Client: The target is barrier-to-autointegration factor from Drosophila melanogaster: MSGTSQKHRNFVAEPMGNKSVTELAGIGETLGGRLKDAGFDMAYTVLGQYLVLKKDEELFKDWMKEVCHASSKQASDCYNCLNDWCEEFL

The starting nanobody, numbered sequentially rather than by an antibody scheme, is: QVQLQESGGGLVQAGGSLRLSCTTSGFTVGDYRMSWFRQAPGEEREFVGAIRRRRDIADYADSVKGRFTISRDNAKNTFYLQMNSLKTEDTAVYYCARIDKPSIFGADYVWGQGTQVTVSS

Predicted starting complex, target first:
Amino acid sequence: MSGTSQKHRNFVAEPMGNKSVTELAGIGETLGGRLKDAGFDMAYTVLGQYLVLKKDEELFKDWMKEVCHASSKQASDCYNCLNDWCEEFL
Amino acid sequence: QVQLQESGGGLVQAGGSLRLSCTTSGFTVGDYRMSWFRQAPGEEREFVGAIRRRRDIADYADSVKGRFTISRDNAKNTFYLQMNSLKTEDTAVYYCARIDKPSIFGADYVWGQGTQVTVSS
Repeated sequence: MSGTSQKHRNFVAEPMGNKSVTELAGIGETLGGRLKDAGFDMAYTVLGQYLVLKKDEELFKDWMKEVCHASSKQASDCYNCLNDWCEEFL
Repeated sequence: QVQLQESGGGLVQAGGSLRLSCTTSGFTVGDYRMSWFRQAPGEEREFVGAIRRRRDIADYADSVKGRFTISRDNAKNTFYLQMNSLKTEDTAVYYCARIDKPSIFGADYVWGQGTQVTVSS
């Protein structure tokens, strides 16, 4: 509720289109590089995984920790960003 | 039938304020993402900001953050843009829009007719 970053609010402000994975809240250059190496170079590819996991918060966070070594906070920020985006655009 | 009509545009000096209204009919304004866009002569339509459906949370383009405020009044079925600290580069026709067909890559919108805002130096 409170505590969303500017990066989160910028991402949710519009359809994601062809935005890089690094535009998602919680994903900077380090995590973004690992995600790209794993085949998730676009924000919509991470959304695809989120949807495959049926928006399950714990499964998505566990995947983030496994695929790119995200911290609990980084995984939570990314999850919340996608969740808010989906409520607006899906 | 869905209709959107903007009002409140006009001429204002730089540093001034203006409040735009979007009167809507044919739908409940609180149930939809409502957006403001603007278009300067010779330019493409530019996103200004939007209010999320069912929540009073607004998101803004970087160029207007801190100066513009979006709100709605569900009882009047009306959507607002409060513009403060206006700059000459804010001069444009302002459009109210309701999201129609959202997708990952974009959205179709129902558009109003537009209202002219002119900011003089």

Consultant: Every structure and outcome here is computed rather than measured, with each effect drawn from comparing predicted interfaces.

Client: The first step combines G30S and D31A in CDR1 with G106D in CDR3. What happens?

Consultant: It scores level with the start, which remains the baseline. Binder positions 30 and 31 have no consistent contact before or after, and 106 only grazes target Pro15. New contacts elsewhere, including a salt bridge from binder Arg54 to target Glu87, bring no net gain.

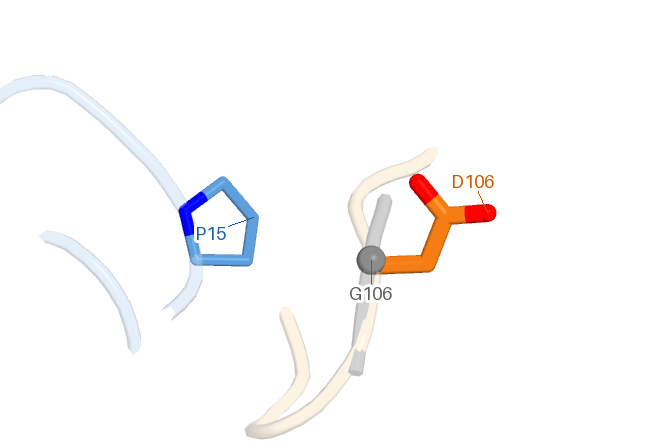
G106D is shown near target Pro15, with the old side chain gray, the new one orange and target residues blue. Each close-up shows one of several predicted models, with close polar atoms joined by dashes; some don't hold up in repeat predictions, and the text doesn't count them.

Client: What about V29I in CDR1?

Consultant: It makes no real difference and is not kept. Neither valine nor the larger isoleucine engages the target consistently.

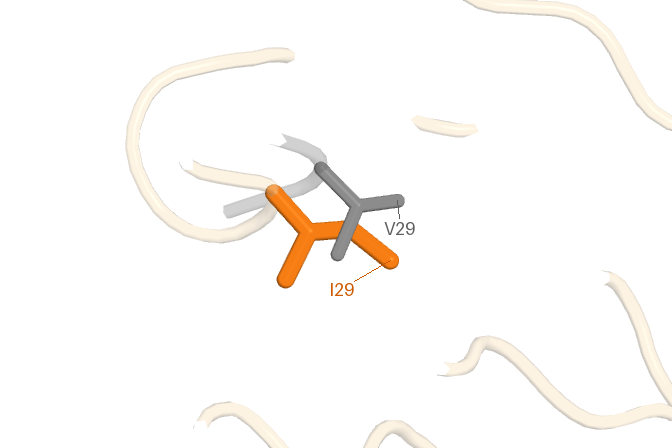
V29I is shown with no target residue near enough to draw.

Client: And R52N in CDR2?

Consultant: That scores below the baseline. Binder Arg52 rests against target Val12 and Glu88 and forms a salt bridge with Asp84. With asparagine, the nanobody cannot be placed reliably. A short, neutral side chain probably lacks the reach and charge for this acidic patch.

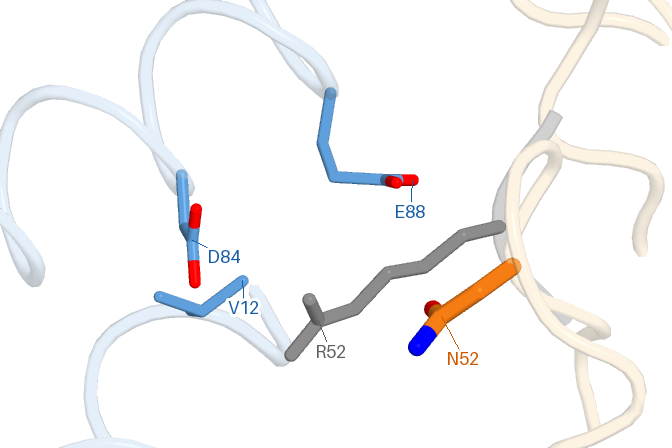
R52N is shown with target Val12, Asp84 and Glu88.

Client: How does G106E fare?

Consultant: It roughly ties with the baseline, which stands. Binder Gly106 only brushes target Pro15, and the variant's placement is too uncertain to say what glutamate does.

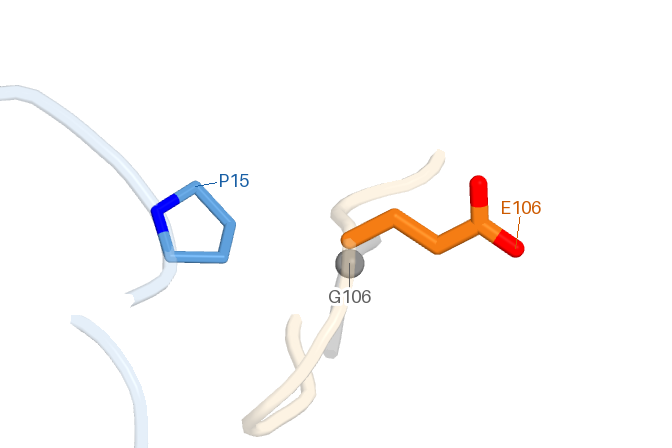
G106E is shown beside target Pro15.

Client: Next come G30N and R33P in CDR1, with P102I in CDR3.

Consultant: Together they score below the baseline, with no dependable arrangement of the complex. Binder Arg33 ordinarily hydrogen-bonds to the target's Ala13 backbone, pairs with Glu88 and lies against Phe89, which binder Pro102 also touches. Proline cannot supply arginine's polar bonds, a plausible cause, though these substitutions are not separated.

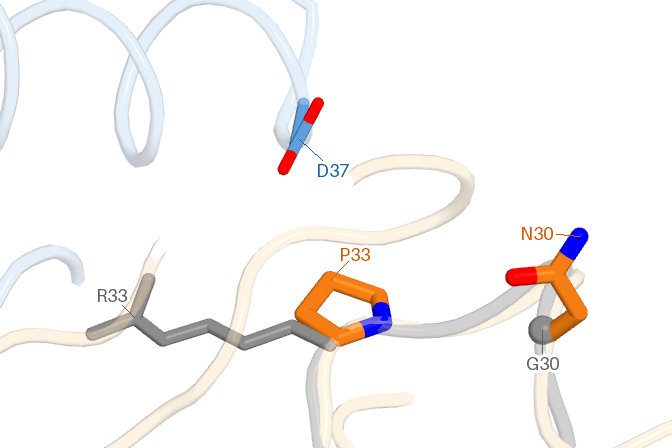
R33P and G30N are shown with target Asp37, the old binder overlaid on the new pose.

Client: What does I99Q do in CDR3?

Consultant: It scores below the baseline, so isoleucine stays. Binder Ile99 sits against target Phe89, and polar glutamine presumably suits that aromatic ring less well. The variant's own contacts are uncertain.

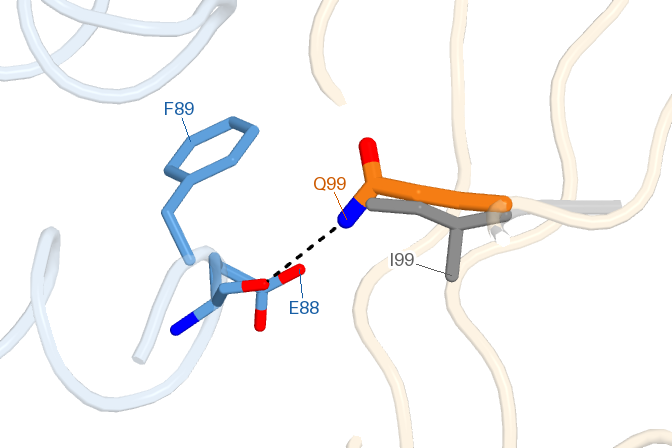
I99Q is shown with target Glu88 and Phe89.

Client: And G30N with S103A and G106E in CDR3?

Consultant: This step scores far above the baseline, and all three substitutions carry forward. Binder Ser103 only skims target Pro15, Trp85 and Phe89, whereas Ala103 makes a backbone-to-backbone hydrogen bond with Phe89. Serine has the same backbone groups, so alanine may help by changing how the loop sits. Binder Lys101 also gains contact with target Phe89 as binder Pro102 loses it, and binder Ile104 trades packing against target Met16 and Leu47 for Leu90. Contacts at binder positions 30 and 106 are unchanged, but no single substitution can take the credit.

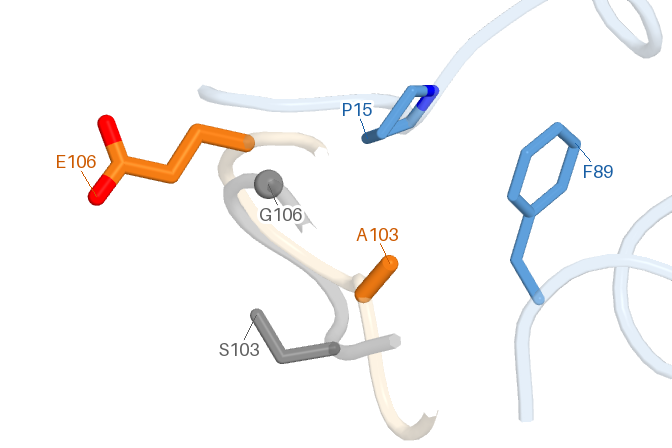
S103A and G106E are shown with target Pro15 and Phe89.

Client: What about R52K?

Consultant: Lysine scores below the new baseline and is dropped. It still touches target Glu88, but the salt bridge moves there from Asp84, and binder Arg33 and Arg53 lose some contacts. Taken with the asparagine result, this suggests that charge alone is insufficient and that arginine's long reach and broad tip suit Asp84.

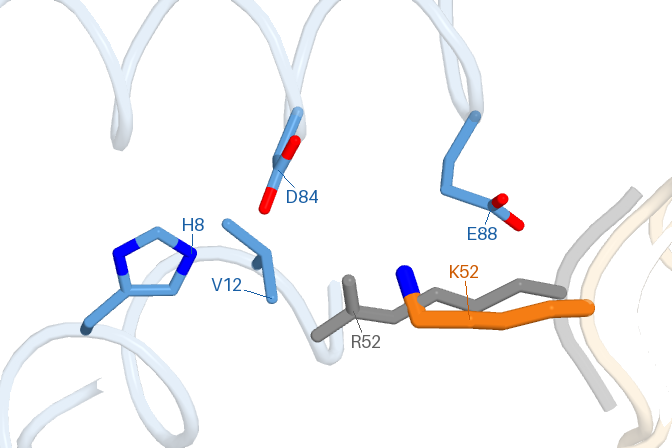
R52K is shown among target His8, Val12, Asp84 and Glu88.

Client: The next step has N30S, A103S and E106G.

Consultant: It scores far below the baseline, which stays. Binder Ser103 loses the backbone bond to target Phe89 and again only skims the surface. Position 30 still has no consistent contact, and 106 still grazes target Pro15. Other contacts shift too, with binder Arg53 losing some to target Glu87 and Glu88. This points toward Ala103 mattering, without isolating it.

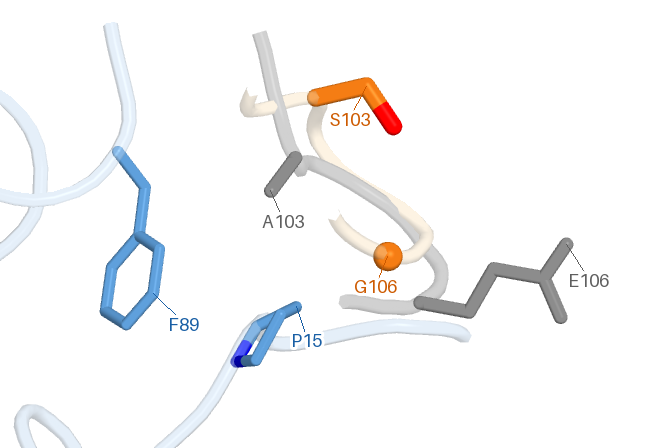
A103S and E106G are shown with target Pro15 and Phe89.

Client: How about R33L, with F105S and A107E in CDR3?

Consultant: That set scores far below the baseline and is discarded. It replaces binder Arg33, with its bonds to target Ala13 and Glu88; binder Phe105, which lies against target Gly17 and Tyr44; and binder Ala107, which meets target Pro15. Lost charge pairing, lost aromatic packing or a larger acidic group beside proline could each contribute, but no trustworthy placement emerges to tell them apart.

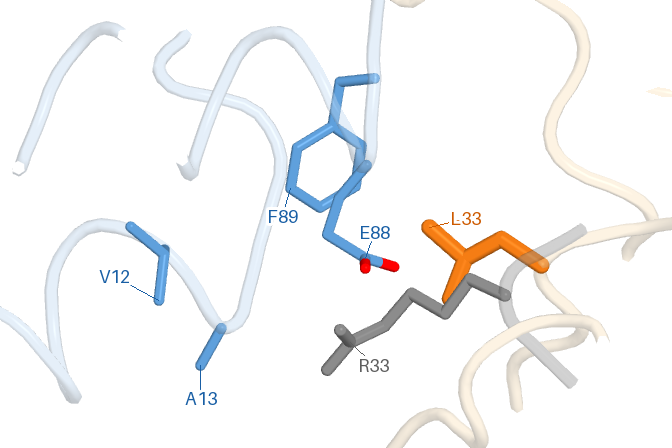
R33L is shown with target Val12, Ala13, Glu88 and Phe89.

Client: And K101R in CDR3?

Consultant: It scores above the baseline and is adopted. Both lysine and arginine lie against target Phe89 and Leu90, so the contacts do not explain the gain.

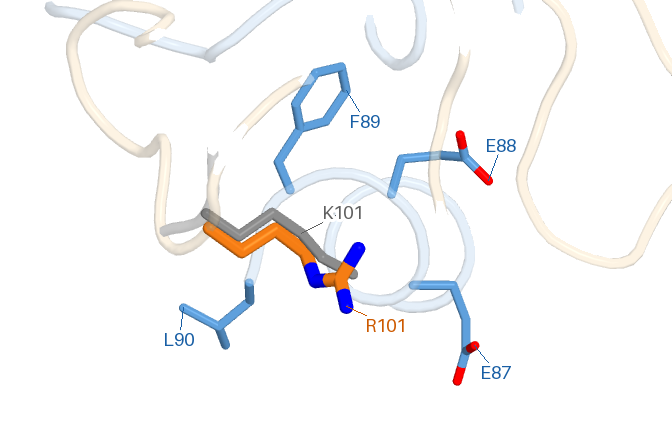
K101R is shown with target Glu87, Glu88, Phe89 and Leu90.

Client: What happens with E106G alone?

Consultant: The two designs score about even, so Glu106 stays. Either residue only brushes target Pro15. Binder Arg52 gains contact with target Val12, while binder Ala107 loses its packing against Pro15. Position 106 therefore seems unlikely to explain the earlier large swings, leaving 103 and 30, of which only 103 visibly engages the target.

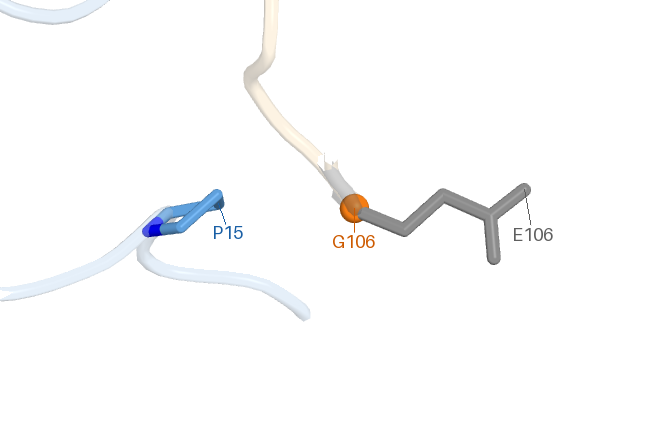
E106G is shown beside target Pro15.

Client: What does R53S do in CDR2?

Consultant: It scores slightly above the baseline and carries forward. Binder Arg53 lies against target Glu87 and Glu88, with a salt bridge to Glu87. Serine gives up the Glu87 contacts, keeps a backbone hydrogen bond to Glu88 and adds one through its hydroxyl. Meanwhile, binder Arg55 pairs with target Glu87, and binder Arg101 bonds to that residue's backbone. The smaller side chain may leave these arginines room to take over.

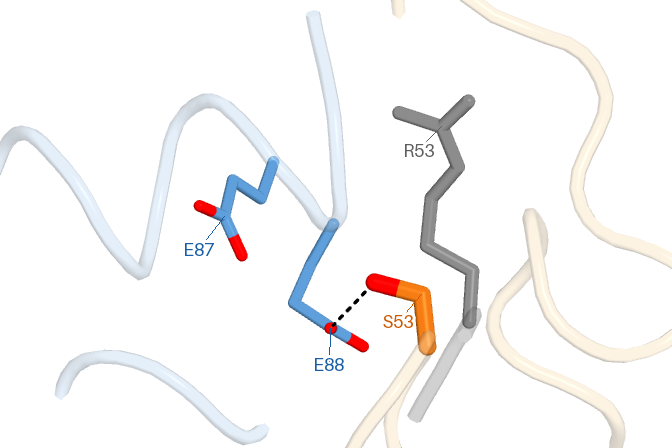
R53S is shown with target Glu87 and Glu88.

Client: And I99L?

Consultant: It scores on a par with the baseline, so Ile99 remains. Leucine keeps the contact with target Phe89, while gains and losses elsewhere apparently balance. Set beside glutamine, this suggests that hydrophobic character matters more here than exact branching.

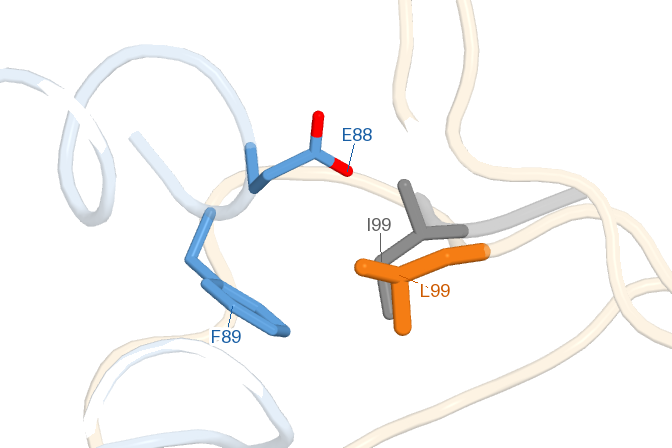
I99L is shown with target Glu88 and Phe89.

Client: What about I99Q, A103S and A107G together?

Consultant: They score far below the baseline and are not kept. In the baseline, binder Ile99 and Ala103 both meet target Phe89, and binder Ala107 meets target Pro15. The variant has no reliable placement, but each substitution reduces nonpolar character at one of these contacts. Only I99Q is known to hurt alone, and that is in the starting design.

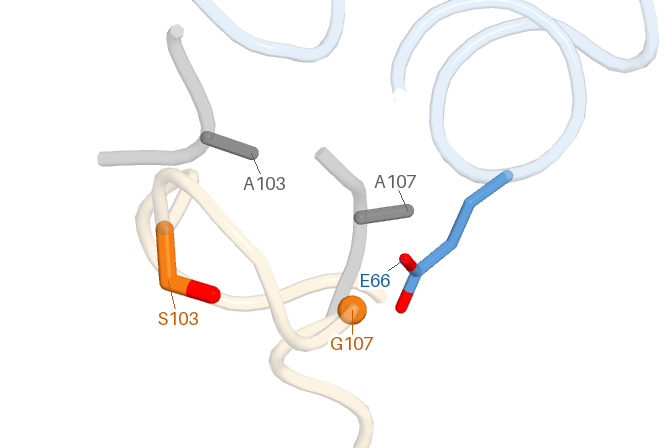
A103S and A107G are shown with target Glu66, the old binder overlaid on the new pose.

Client: Which design is best overall?

Consultant: The one carrying G30N, R53S, K101R, S103A and G106E, which scores far above the start and has a confidently predicted interface: QVQLQESGGGLVQAGGSLRLSCTTSGFTVNDYRMSWFRQAPGEEREFVGAIRSRRDIADYADSVKGRFTISRDNAKNTFYLQMNSLKTEDTAVYYCARIDRPAIFEADYVWGQGTQVTVSS

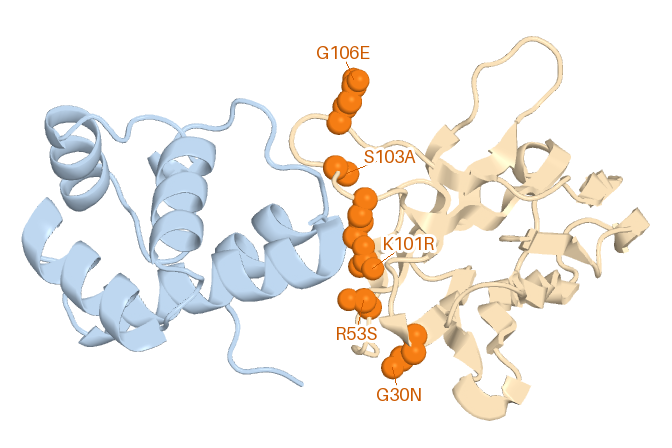
The whole final complex is shown with the target pale blue, the binder pale orange and side chains that differ from the start as orange spheres.

Client: So what does this target want from a binder?

Consultant: The predictions favor a CDR3 fitted around target Phe89 and Leu90, with isoleucine or leucine at 99, arginine over lysine at 101, and probably alanine at 103. Binder Ile104 adds backbone bonds to target Met16 and Gly17, binder Phe105 lies against target Tyr44, and binder Ala107 meets target Pro15, although none of these is varied alone.

They also favor arginines facing the target's acidic helix: binder Arg52 at Asp84, with Arg33 at Glu88, Arg54 at Glu87 and Arg55 at Asp84 and Glu87. Of these, only Arg52 is tested singly. Positive charge is not needed everywhere, since a small, hydrogen-bonding serine is slightly preferred at 53.

The predictions argue against asparagine or lysine at binder position 52 and glutamine at 99. Combinations that replace Arg33 or restore Ser103 also fare poorly, while the substitutions tried at 29, 31 and 106 appear to matter little.